The binder covered a largely helical surface of a DUF6922 domain-containing protein from Clostridia, where aromatic and aliphatic side chains lay among glutamates and short polar residues. All structures and binding outcomes described here came from computation rather than measurement.

Target sequence: MKLPEDFKILFKNYNFEMLDTEKHKELIIKTVLANGNWEHIEKLFTFYSSNEIKDVFLKDFYGARELPIPTIYLWGSIFLDEKEYWEYRNMRSKMNLVEKWKQTRKIHK

Starting minibinder, 79 residues: MLKFTKKEEKELKERIRELAKKIFANRPDVKYKIYKDETEEGDAVVLEFKLGKRKVKIYILKEEDGKHLKTYAEVEPLN

Predicted starting complex, target first:
Amino acid sequence: MKLPEDFKILFKNYNFEMLDTEKHKELIIKTVLANGNWEHIEKLFTFYSSNEIKDVFLKDFYGARELPIPTIYLWGSIFLDEKEYWEYRNMRSKMNLVEKWKQTRKIHK
Amino acid sequence: MLKFTKKEEKELKERIRELAKKIFANRPDVKYKIYKDETEEGDAVVLEFKLGKRKVKIYILKEEDGKHLKTYAEVEPLN
């Protein structure tokens, strides 16, 4: 099935007319979760089940982790189990502290 | 501060309820609340629920342009 025209803005780097909801499921879900507005999200859940969307999210989270940090914060709060969610949040907090420390040293130069 | 009209609030709550039904379609044990709240950034409609030992509040607000919606989550541990 083809995507509605209001999705075209999300797929500028692709041949939009060739995108198919069955063939390009992972690409479509990842792109909409990363860059879609609320209306795009609402429509995404009409094309795919919650489990299909969750599976794609988890595949990215445990794989290449290409989804943006805000996307992981939001959808991770729903899809991740308790341990994984807090481990991710703690890891992000720790990385921010290291970056702050590096910036402080630059200022004193 | 950006606000929702009563019509916009009602319509947004209905949209969020329909989406929540889909999000939790395979988790009928999850109970959720949908309510309006006021934040420092403006009016929000909140989708609130508990999963395991965490309480999740998803805030849906108007963007600065007044045309689009933005979202973020607040998550707190439960005892």

In the starting model, the binder's first helix lay against the target from Trp38 to Phe45, while its strands extended from target Trp38 across Leu74 and Ile78 to Tyr85 and Trp86. Each variant was made from, and compared with, the best design so far, termed the baseline.

The binder bearing R15H was predicted to underperform the baseline. In the first helix, Arg15 had formed salt bridges with target Glu39 and Glu42, whereas histidine only touched and hydrogen-bonded to Glu42. A shorter, mostly neutral side chain probably suited this acidic patch less well, and arginine was retained.

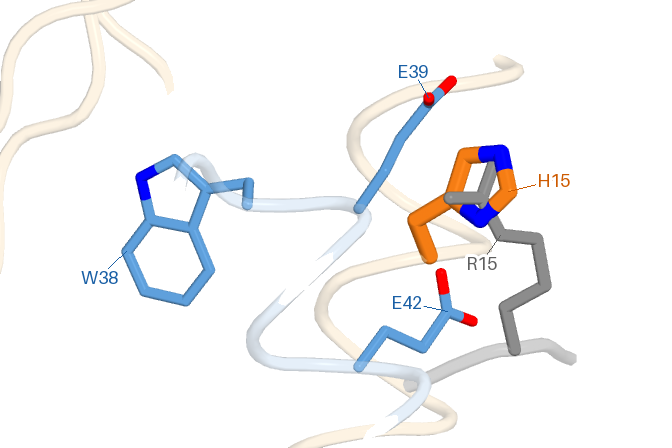
R15H beside target Trp38, Glu39 and Glu42, with the old side chain gray, the new one orange and target residues blue. These views use one predicted model apiece and draw its polar contacts as dashes; the description keeps to bonds found in a majority of the models.

Our model estimated that I60V boosted binding. Both isoleucine and valine rested against target Trp38 from the third strand, so the contacts did not explain the gain, although a smaller residue may have accommodated the indole ring more comfortably. This variant became the baseline.

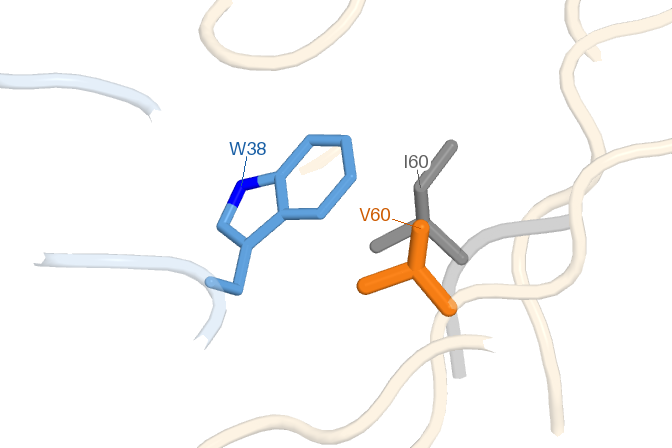
I60V beside target Trp38.

Carrying N26T, the binder was expected to bind far worse than the baseline. The loop residue Asn26 had hydrogen-bonded to target Asn51, which threonine only grazed. Its shorter, branched side chain presumably could not place a polar group within reach, and a new contact between binder Ile23 and target Ile78 did not compensate.

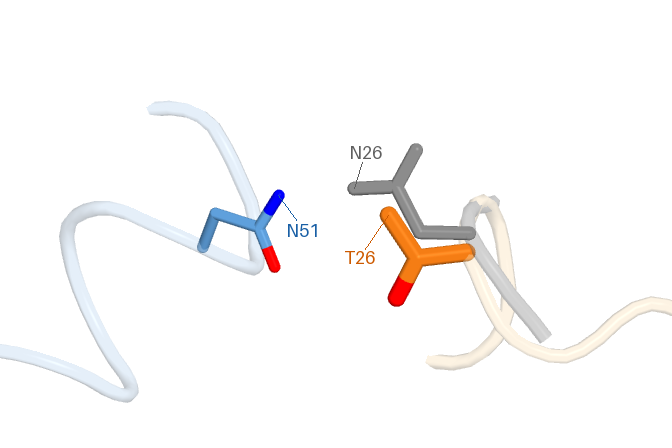
N26T beside target Asn51.

For R54V, the model expected binding to fall sharply. From the third strand, Arg54 had hydrogen-bonded to the target backbone at Ser77 and Leu80, formed a salt bridge with Glu82, and lain against Tyr85 and Trp86. Valine kept only the Tyr85 contact, and the binder shifted on the target. Despite new contacts elsewhere, arginine's combination of reach, charge and hydrogen bond donors appeared hard to replace.

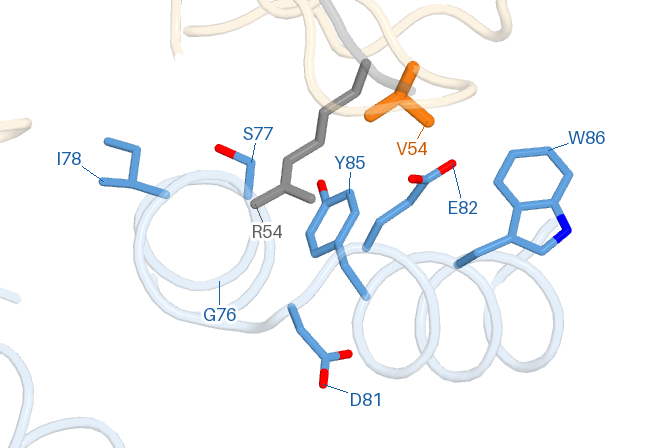
R54V among target Ser77, Glu82, Tyr85, Trp86 and their neighbours.

The variant bearing Y72K underperformed the baseline in the predictions and was set aside. Neither residue at this fourth-strand position touched the target consistently, leaving the loss unexplained by contacts. Tyrosine generally favors strands more than lysine does, so an effect on the binder's own sheet was possible.

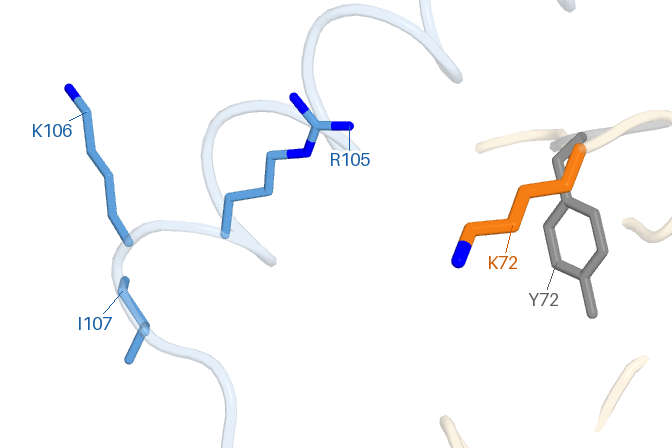
Y72K with target Arg105, Lys106 and Ile107.

Our model estimated that N26D+P77K strengthened binding. Aspartate, similar in shape to asparagine, preserved the loop's hydrogen bond to target Asn51, while Lys77 lay against target Trp86 as proline had. A charged acceptor or a less constrained fourth strand might have helped, but neither replacement was tested alone. Both were carried forward.

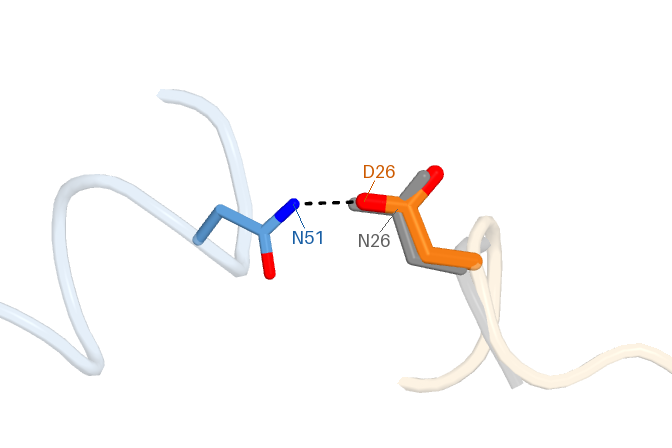
N26D beside target Asn51.

With V56N+V60F, both in the third strand, the binder was predicted to bind worse than the baseline. Asn56 turned a packing contact with target Ser77 into a hydrogen bond, and Phe60 still met target Trp38, but binder Ala73 lost touch with target Leu74. Burying an amide or crowding the tryptophan could each have been responsible, and neither replacement was kept.

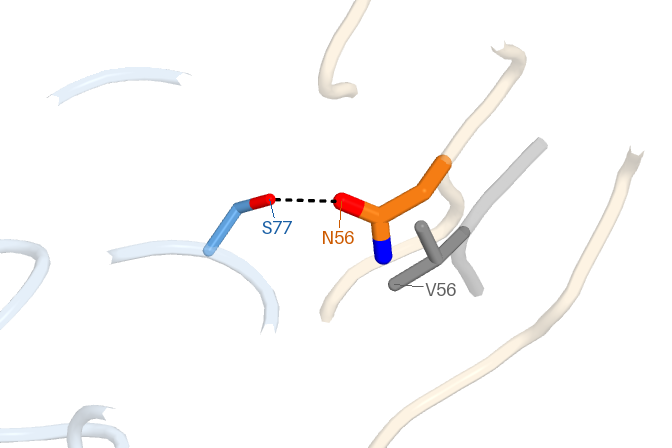
V56N beside target Ser77.

For T71F, binding was expected to rise substantially. Thr71, in the fourth strand, had touched only Trp38 of the target, whereas phenylalanine also reached Asn37, Ile41 and Leu74. The ring apparently filled a largely hydrophobic space between target helices, outweighing the loss of binder Arg15's salt bridge to target Glu39. This variant became the baseline.

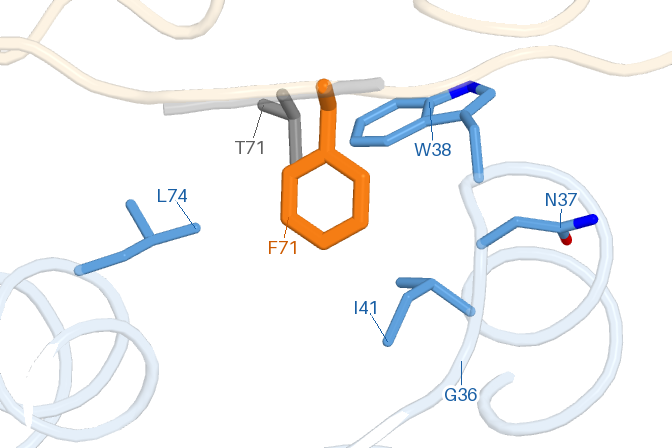
T71F among target Gly36, Asn37, Trp38, Ile41 and Leu74.

The binder bearing F71V was computed to underperform this new baseline. Valine retained target Trp38 and Leu74 but fell short of Asn37 and Ile41, and the return of the salt bridge to Glu39 did not make up the difference. The site thus seemed to reward size as well as hydrophobicity, and Phe71 stayed.

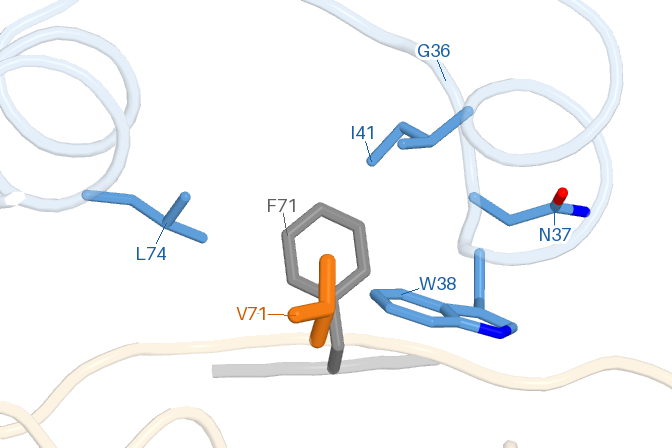
F71V among target Gly36, Asn37, Trp38, Ile41 and Leu74.

Our model estimated that K7E left binding essentially unchanged. Neither side chain at this first-helix position had a lasting contact with the target, which probably explained why even a charge reversal was tolerated. The baseline kept lysine.

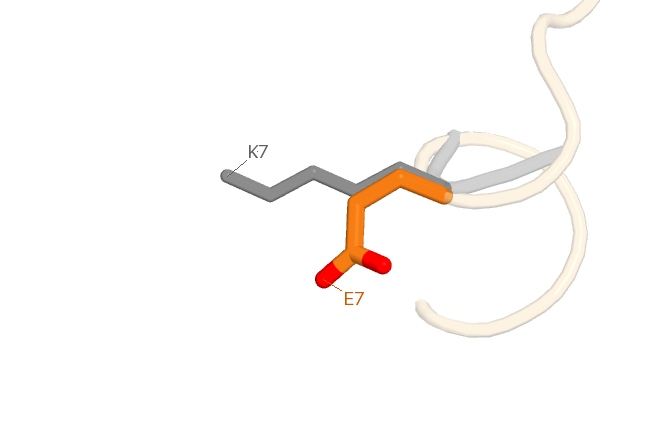
K7E, with no target residue near enough to draw.

Carrying L69T+K77F, the binder bound worse than the baseline in the model. Leu69 had held one end of the fourth strand against target Trp38 and Glu39 through packing and backbone hydrogen bonds, whereas threonine made no persistent contact. At the other end, Phe77 met target Tyr73 and Leu74 instead of Trp86, and the binder changed its seating. Losing the leucine's contacts was a plausible cause, although the effects could not be separated, and both replacements were dropped.

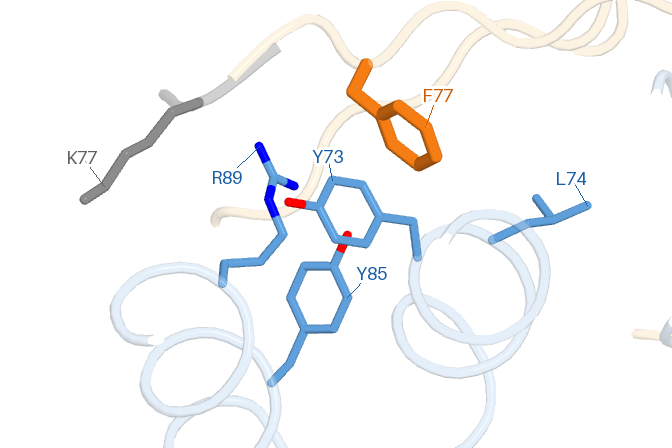
K77F near target Tyr73, Leu74, Tyr85 and Arg89, with the old binder superimposed on the new pose.

For V60W, the model expected a steep fall in binding. Tryptophan still touched target Trp38, but binder Leu19 and Ile23 lost their contacts with target Glu42 and Trp75, respectively, and binder Arg27 approached the similarly charged target Lys54. Together with the isoleucine and phenylalanine variants, this suggested that bulk at position 60 disturbed the wider fit. Valine remained.

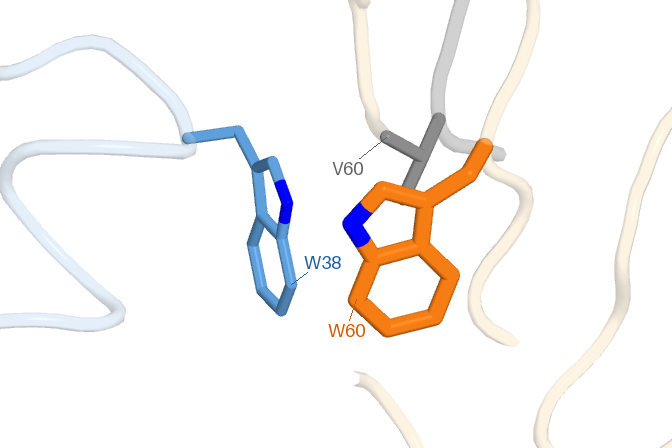
V60W beside target Trp38.

The binder bearing L51N was predicted to perform like the baseline, which was retained. In the second strand, Leu51 had leaned on target Ile78, whereas asparagine hydrogen-bonded to the target backbone at Ser77 and Ile78. Binder Arg27 and Val75 meanwhile lost hydrogen bonds to the target, so gains and losses may have cancelled.

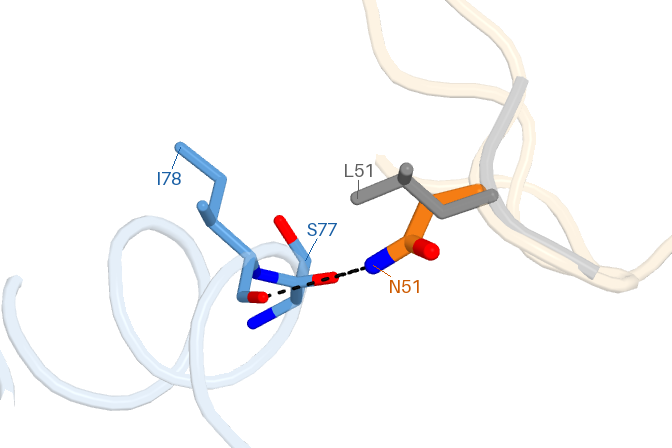
L51N beside target Ser77 and Ile78.

By our model's estimate, H68T did not appreciably change binding, and it was not adopted. Histidine and threonine alike only brushed target Asn37 and Glu39, consistent with a peripheral role for this loop position. Binder Val75 lost its contacts with target Tyr73 at no evident cost.

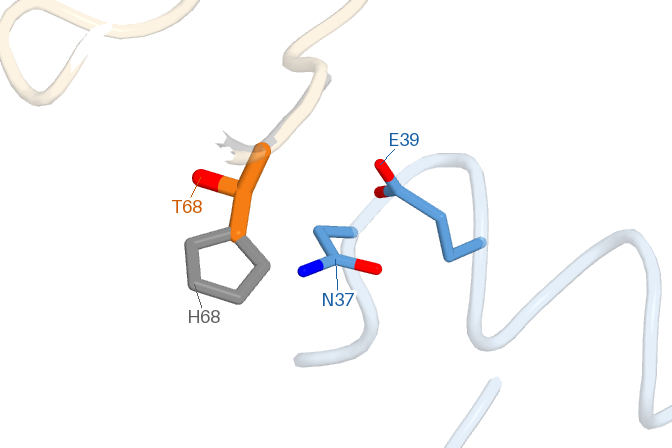
H68T near target Asn37 and Glu39.

Carrying V45I, the binder was expected to bind much like the baseline. This second-strand position made no stable target contact with either residue, and the added carbon presumably altered little within the binder. Valine was kept.

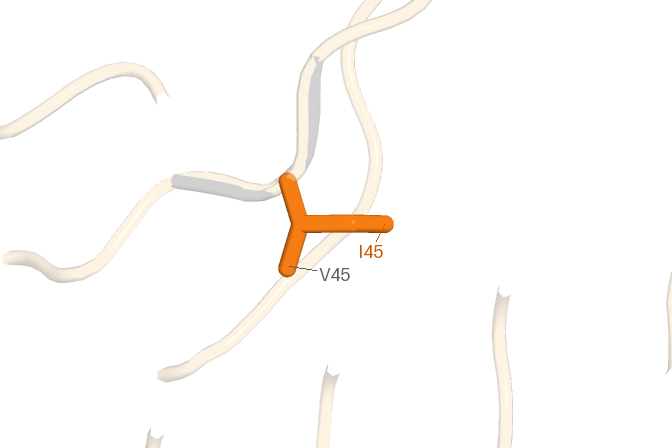
V45I, with no target residue close enough to show.

For L19K+A73Y, the model expected binding to fall markedly. Leu19, in the first helix, had nestled among target Trp38, Glu42 and Phe45, whereas lysine kept only Glu42. In the fourth strand, tyrosine retained alanine's contact with target Leu74, reached target Pro70 and Tyr73, and hydrogen-bonded to the Pro70 backbone. Exchanging hydrophobic packing for a charge may have outweighed these additions, although the bulky tyrosine could also have done harm. The pair was discarded.

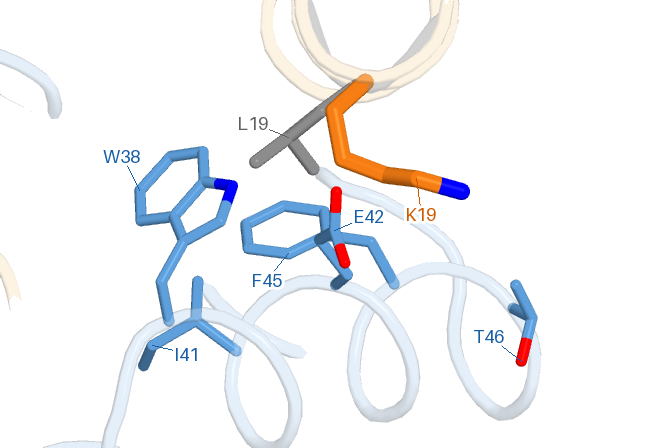
L19K among target Trp38, Ile41, Glu42, Phe45 and Thr46.

The variant bearing I23V performed like the baseline in the predictions and was not carried forward. Valine lost the first helix's contact with target Trp75 but preserved those with Phe45 and Ile78, along with the backbone hydrogen bond to Ser50. The remaining interactions apparently sufficed.

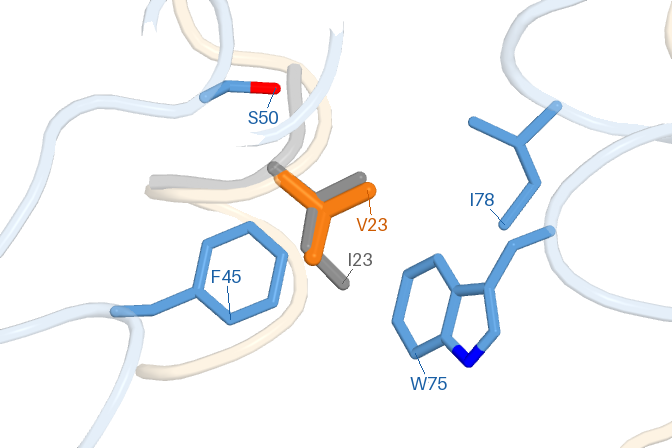
I23V among target Phe45, Ser50, Trp75 and Ile78.

Our model estimated that R15W greatly diminished binding. Arginine's salt bridge to target Glu42 disappeared, and the new indole merely skimmed target Trp38 and Glu39. Binder Leu19, Arg54 and Ile58 also lost packing contacts. As with histidine, the result suggested that this acidic patch preferred a long, positively charged partner, and Arg15 remained.

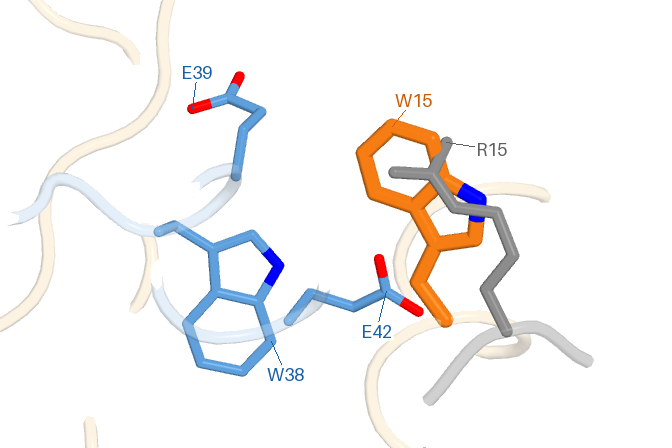
R15W beside target Trp38, Glu39 and Glu42.

The best design overall carried N26D+I60V+T71F+P77K. It was predicted to bind far better than the starting design, and its interface was modelled with confidence.

Final sequence: MLKFTKKEEKELKERIRELAKKIFADRPDVKYKIYKDETEEGDAVVLEFKLGKRKVKIYVLKEEDGKHLKFYAEVEKLN

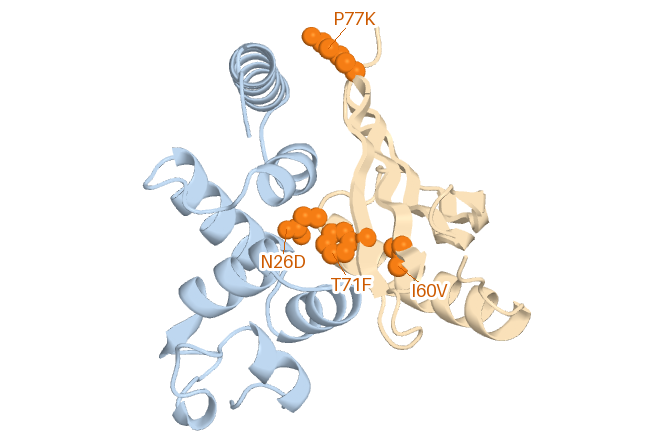
The final complex, with the target pale blue, the binder pale orange and side chains that differ from the start as orange spheres.

Taken together, the predictions favored closely fitted hydrophobic residues around target Trp38. These were a phenylalanine at binder position 71, large enough to reach target Ile41 as well as Leu74, and a small valine at position 60. Leucines at binder positions 19 and 69 also appeared valuable, although that evidence came only from paired replacements.

Around this core, the predictions favored arginine at binder position 15, facing target Glu42, and at position 54, engaging target Glu82 and the nearby backbone and aromatic rings. Binder position 26 called for asparagine or aspartate to hydrogen-bond with target Asn51, the best combination being aspartate together with binder Lys77. Binder positions 7, 23, 45, 51 and 68 tolerated the replacements tried. The changes to avoid were removing either of these arginines, placing threonine at 26, adding bulk at 60, shrinking the side chain at 71 and exchanging binder Tyr72 for lysine.